The target is a viral single-stranded DNA-binding protein: MIDSPRIQLTRARLTKDPEIHAATNGVDTYMVIDLAVNPWRKDRETGESIQADPQFYQATIWDGALIDAYQQSLFKGTSVTVTGYLNVHYYLDSNNQQRTQLQINNATIALRIERARQTHEF

The starting design is a 67-residue minibinder: SYEELKKEVEDLAYYLAKLIKKGKLTEKAAVELIRVHIQQQLGEDYPFDPEKAKRLLKRFIEILDAN

This is the structural model for those sequences.
């Protein structure tokens, strides 16, 4: 039985700077990394590949040495490869609406070196 | 390998089928998760057939309903 399937996001990008939080035990810290992936699909009318809506993932890092290293290297917009185990977290928000959060447990994050672009628009 | 990827896709689909059965995920969202998994591992240009993914999910839902 598979409780948390393995997932790899080869082409993910941070949506904001990593955030460091205090754990509820008051002693430990953890880092939250928010990620986006933009999948492709075929447009039914034109037959052309188009970029589908992004998928958003959240990884939580508990290892202090990794937190220190990631803090120095990961920023909003950083391109990464992420490997870990998918957890689809389902909950009702404060407005009683269904929400889904895609979590990556036991994440390993590596910088992805991108090819130079001809344009520098931001 | 092909056999490793096939097993990973089936494991993912089975997990997602359980969530669909519980009302915690839509079939559309599950198909997109399978797409991301395949294309992230094989390349963004790798062709993906959403109907095959739907059939796989439906097969696992039927198996879960029989038990």
């Amino acid at each position: 039985m598979i409780d948390s399937p393995r997932i790899q996001l080869t082409r993910a990008r941070l949506t904001k700077d990593p955030e460091i939080h205090a754990a509820t035990n008051g002693v430990d810290t953890y880092m939250v990394i928010d990620l986006a992936v933009n999948p492709w699909r075929k447009d039914r009318e034109t037959g052309e590949s188009i970029q589908a809506d992004p998928q958003f993932y959240q990884a939580t890092i508990w290892d202090g040495a990794l937190i220190d290293a990631y803090q120095q290297s990961l920023f909003k917009g950083t391109s990464v490869t992420v490997t870990g185990y998918l957890n689809v977290h389902y909950y009702l928000d404060s407005n009683n609406q269904q929400r889904t959060q895609l979590q990556i447990n036991n994440a390993t994050i590596a910088l992805r070196i991108e090819r130079a672009r001809q344009t520098h628009e931001f | 390998s092909y056999e490793e990827l096939k097993k990973e896709v089936e494991d993912l689909a089975y997990y997602l089928a359980k969530l669909i059965k519980k009302g915690k995920l839509t079939e559309k969202a599950a198909v997109e998760l399978i797409r991301v998994h395949i294309q992230q591992q094989l390349g963004e240009d790798y062709p993906f057939d959403p109907e095959k993914a739907k059939r796989l999910l439906k097969r696992f839902i039927e198996i879960l309903d029989a038990n």

The site consists of target strands and neighbouring loops. Binder helix 1 lies against target I2, D3, P5, R6 and V88. Helix 2 meets the target's L9 to R11 segment, along with V37, P39, Q55 and L102, while binder loops reach target R11, W40 and Y90. All structures and binding effects described here are computed, not measured.

## Trial 1: Q41L

Binder Q41, in helix 2, only grazes target Q8. With leucine here, the complex is predicted to form about as readily, so the starting design stays. L41 rests against target Q8 and binder H37 meets target I7, but binder Q40 loses a hydrogen bond to target T10. These changes may offset one another.

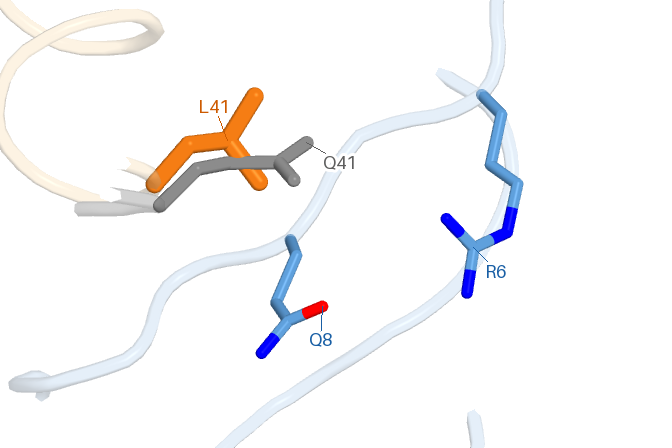
Q41L beside target R6 and Q8, with the old side chain gray, the new one orange and target residues blue. These views use one predicted model apiece and draw its polar contacts as dashes; the text follows the consensus of the predictions, so the two can differ.

## Trial 2: Q40G

Binder Q40, in helix 2, sits against target L9 and V37 and hydrogen-bonds to T10 and the T10–R11 backbone. The glycine variant is predicted to associate less readily than the starting design and is dropped. G40 keeps only its own backbone's bond to T10, and binder V36 loses contact with target P39 and Q55. New packing by binder L33 and H37 apparently cannot replace the glutamine's bonds.

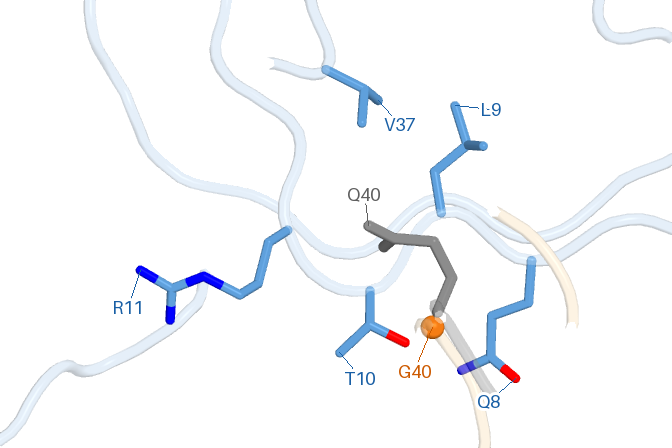
Q40G with target Q8, L9, T10, R11 and V37.

## Trial 3: D11E

Binder D11, in helix 1, rests on target I2. The swap is expected to leave the binder an essentially unchanged partner and is not kept. The longer E11 merely brushes target P5, and binder E44 loses its salt bridge to target R11, suggesting that neither original contact is decisive.

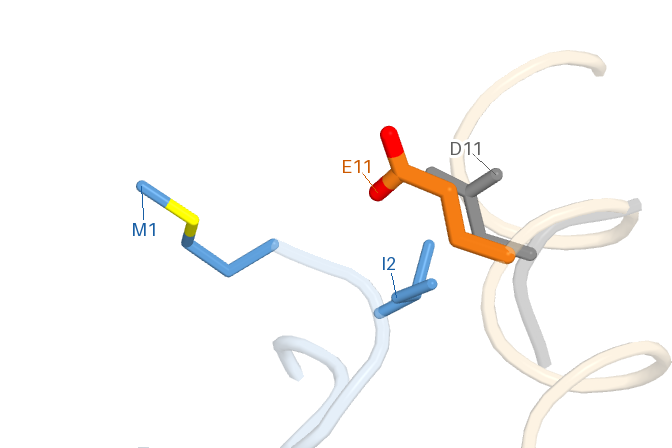
D11E beside target M1 and I2.

## Trial 4: Q39M

Binder Q39, in helix 2, has only marginal contact with target W40. With methionine, the modelled complex forms about as readily, and Q39 stays. M39 skims target R11 and P39, probably burying too little surface to help. Binder Q41 gains a hydrogen bond to the target Q8 backbone, while binder E44 loses its bond to W40.

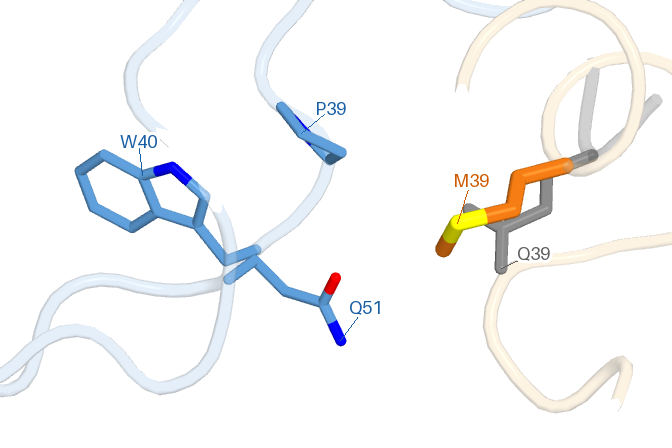
Q39M near target P39, W40 and Q51.

## Trial 5: Q40N

This swap shortens the binder side chain that touches target L9 and V37 and bonds to T10 and R11. The variant is predicted to associate less readily than the starting design and is dropped. It cannot be placed reliably on the target, so its contacts are unknown. Asparagine keeps the amide but may lack the reach to use it.

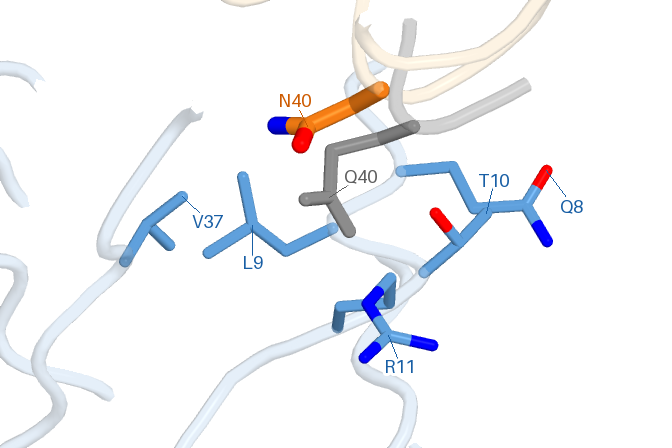
Q40N with target Q8 to R11 and V37.

## Trial 6: P47E

Binder P47 lies in a loop and makes no consistent contact with the target. Glutamate here is predicted to make the binder a tighter partner, and P47E becomes the best design so far. The contacts do not explain the gain: E47 also has no lasting partner, and binder E44 loses its salt bridge to target R11. Altered loop flexibility or longer-range attraction to target arginines might contribute.

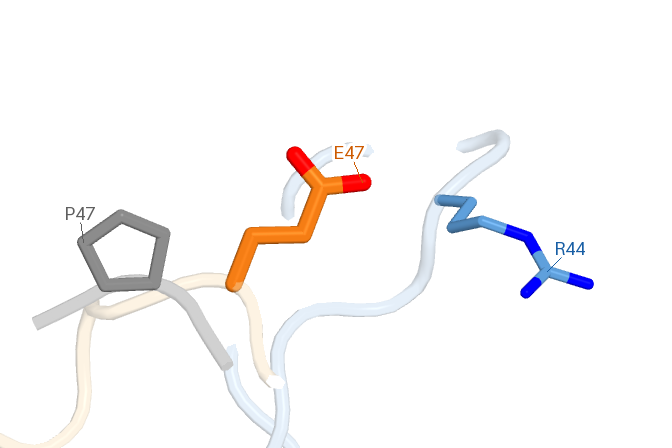
P47E with target R44.

## Trial 7: Q40R

In the P47E design, binder Q40 touches target L9 and bonds to T10 and R11. With arginine, the complex is predicted to form far less readily, and the swap is rejected. No dependable bound arrangement emerges. A longer, positive side chain plausibly fits the amide's site poorly and may be repelled by target R11.

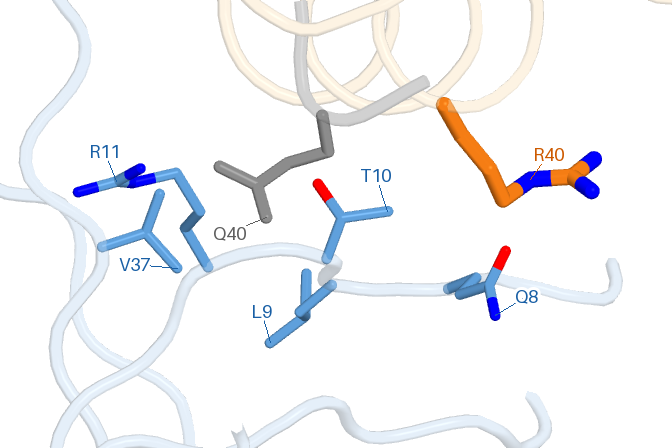
Q40R with target Q8 to R11 and V37.

## Trial 8: L33V

Binder L33, in helix 2, lies against target L102. The valine variant is computed to associate about as readily as the best design so far and is not adopted. V33 still reaches L102, and binder V36 gains contact with target V37. Either aliphatic side chain seems adequate for this hydrophobic patch.

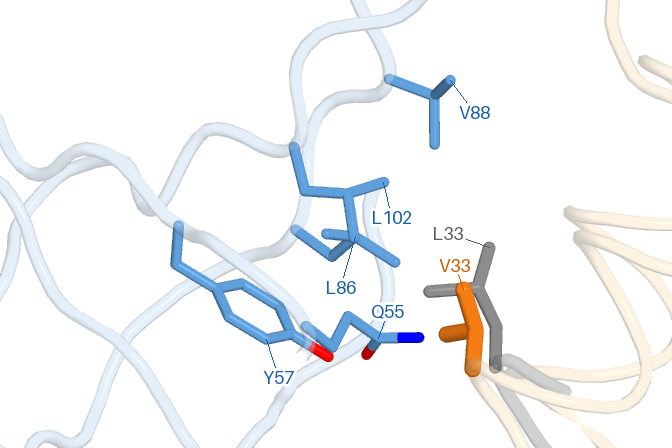
L33V among target Q55, Y57, L86, V88 and L102.

## Trial 9: V36Q

Binder V36, in helix 2, nestles against target P39 and Q55. Glutamine is predicted to make the binder a much looser partner, so valine stays. The variant's placement is too uncertain to assign contacts. A longer, polar side chain may crowd the site or bury an amide without hydrogen-bond partners.

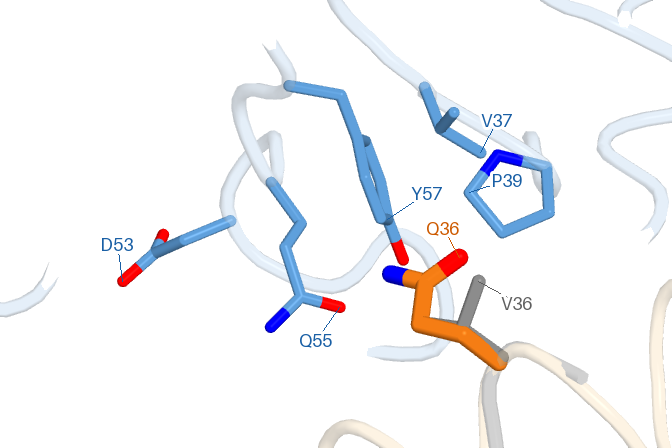
V36Q with target V37, P39, D53, Q55 and Y57.

## Trial 10: H37Q

Binder H37, in helix 2, touches target I7 in the P47E design. With glutamine, the complex is predicted to form more readily, making H37Q/P47E the best design so far. Q37 keeps the I7 contact and adds a hydrogen bond to the target Q8 backbone, while binder Q40 now leans on target R11. The flexible amide probably reaches this strand's backbone more easily than the histidine ring does.

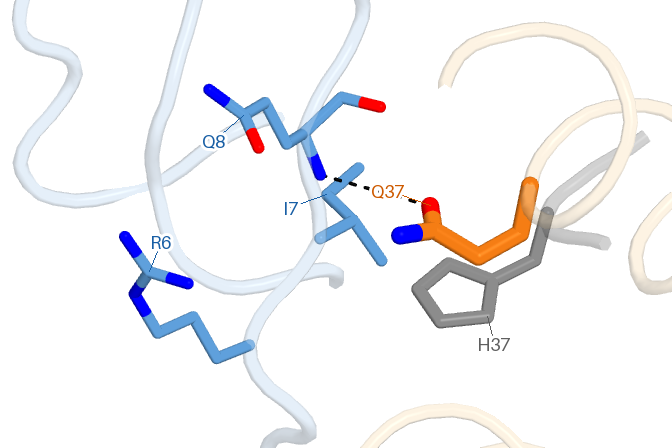
H37Q beside target R6, I7 and Q8.

## Trial 11: Y15F

Binder Y15, in helix 1, covers target D3, P5 and V88 and hydrogen-bonds to the V88 backbone. The phenylalanine variant is expected to associate less readily than the best design so far and is dropped. F15 preserves the packing and adds target L86, but lacks the hydroxyl needed for the bond. That loss is the likely cause, although binder Q39 also loses contact with target W40.

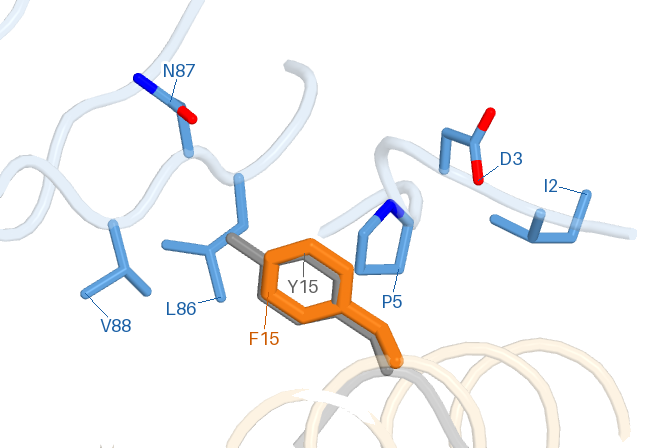
Y15F with target I2, D3, P5 and L86 to V88.

## Trial 12: Q37R

Binder Q37 touches target I7 and bonds to the target Q8 backbone. Arginine is predicted to make the binder a looser partner, so glutamine stays. R37 loses these contacts and brings its positive charge close to target R6, while binder Q40 stops packing against target R11. Repulsion and the missing backbone bond probably both count against it.

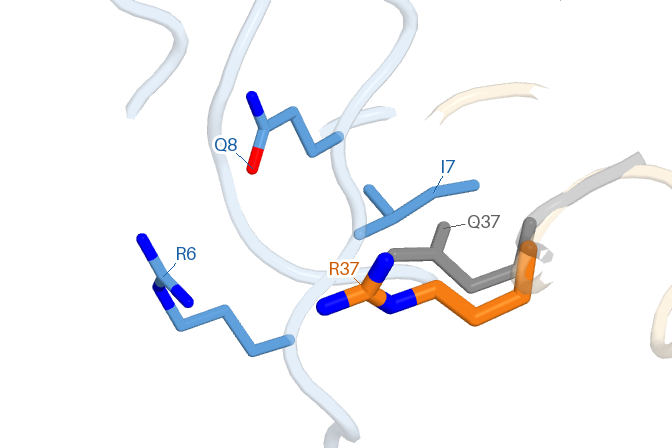
Q37R beside target R6, I7 and Q8.

## Trial 13: E8F

Binder E8, in helix 1, forms a salt bridge with target R6. With phenylalanine, the modelled complex forms less readily, and E8 is retained. F8 settles on target I7, the salt bridge disappears, and binder Q37 bonds to target Y57 instead of the Q8 backbone. Binder L12 and E32 also lose their respective contacts with target P5 and Q55. The ring seems a poor exchange for the charge pair and may displace its neighbours.

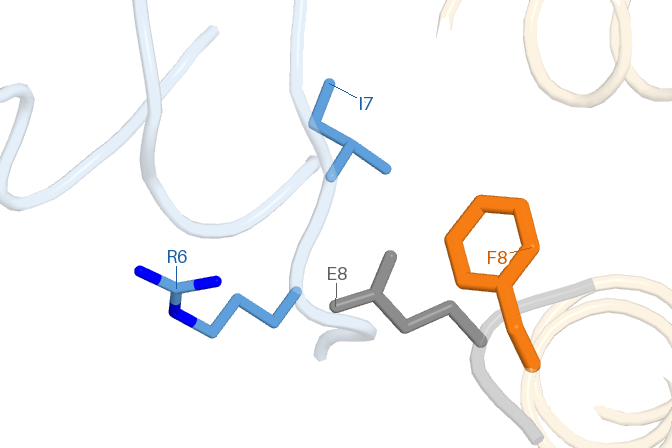
E8F beside target R6 and I7.

## Trial 14: Y46F

Binder Y46, in a loop, lightly brushes target W40. The phenylalanine variant is predicted to associate about as readily as the best design so far and is not kept. F46 has no persistent target contact, and binder R35 and Q39 lose their packing against target R41 and W40, respectively. Neither the hydroxyl nor this packing appears to contribute much.

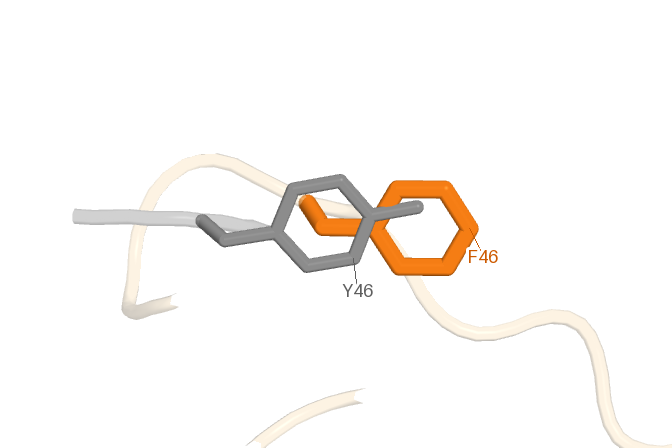
Y46F, with no target residue close enough to be drawn.

## Trial 15: D49N

Binder D49 is a loop residue with no regular target contact. With asparagine, the binder is expected to be much the same partner, and D49 stays. N49 likewise does not engage the target, and contacts elsewhere are unchanged, so this charge probably matters little to the interface.

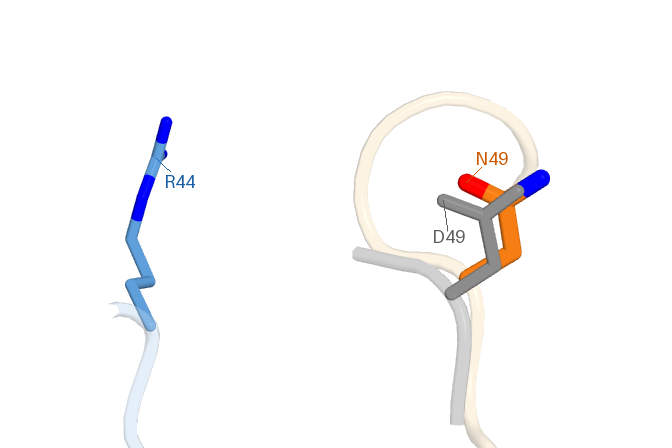
D49N with target R44.

## Trial 16: R35S

Binder R35, in helix 2, lies against target R41 despite their like charges. With serine, the complex is predicted to form about as readily, and the swap is not adopted. S35 makes no sustained target contact. Relief from repulsion may balance the lost packing.

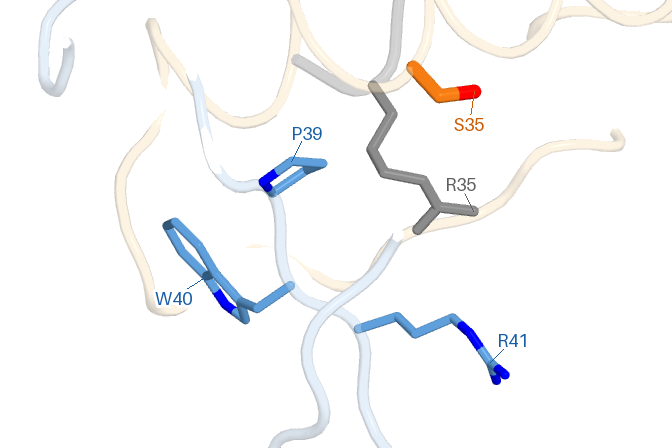
R35S near target P39, W40 and R41.

## Final design and target preferences

The best design overall carries H37Q/P47E: SYEELKKEVEDLAYYLAKLIKKGKLTEKAAVELIRVQIQQQLGEDYEFDPEKAKRLLKRFIEILDAN

It is predicted to bind far better than the starting design, with moderate confidence in the modelled interface.

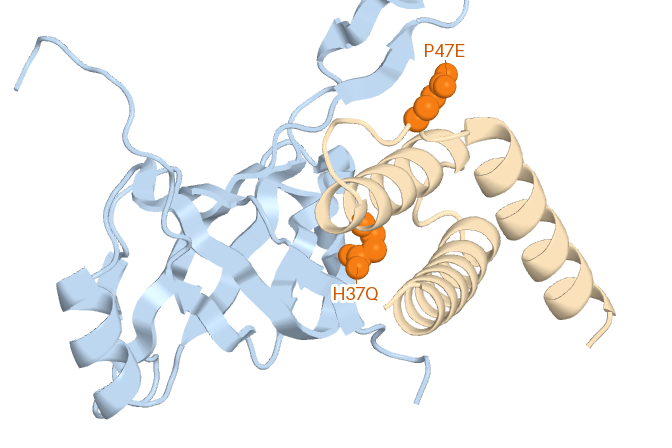
The final complex, with the target pale blue, the binder pale orange and the H37Q/P47E side chains as orange spheres.

The predictions favor a binder whose side chains hydrogen-bond to the target's backbone while packing against nearby residues. Binder Q40 does this at target T10 and R11, binder Q37 at target Q8, and binder Y15 at target V88. Position 40 appears to need both the length and the amide of glutamine, position 37 does better with glutamine than with histidine or arginine, and position 15 prefers a ring that carries a hydroxyl.

Around these anchors, the models favor compact, nonpolar valine at binder position 36, glutamate at position 8 facing target R6, and either leucine or valine at position 33 against target L102. Glutamate is preferred to proline at loop position 47, for reasons the contacts leave open. Binder positions 11, 35, 39, 41, 46 and 49 tolerate the swaps tried without clear benefit. On these predictions, the changes to avoid are shortening Q40, removing the Y15 hydroxyl, putting a longer polar residue at 36, trading E8 for an aromatic ring, and placing arginine at 37 or 40, close to the target's own R6 and R11.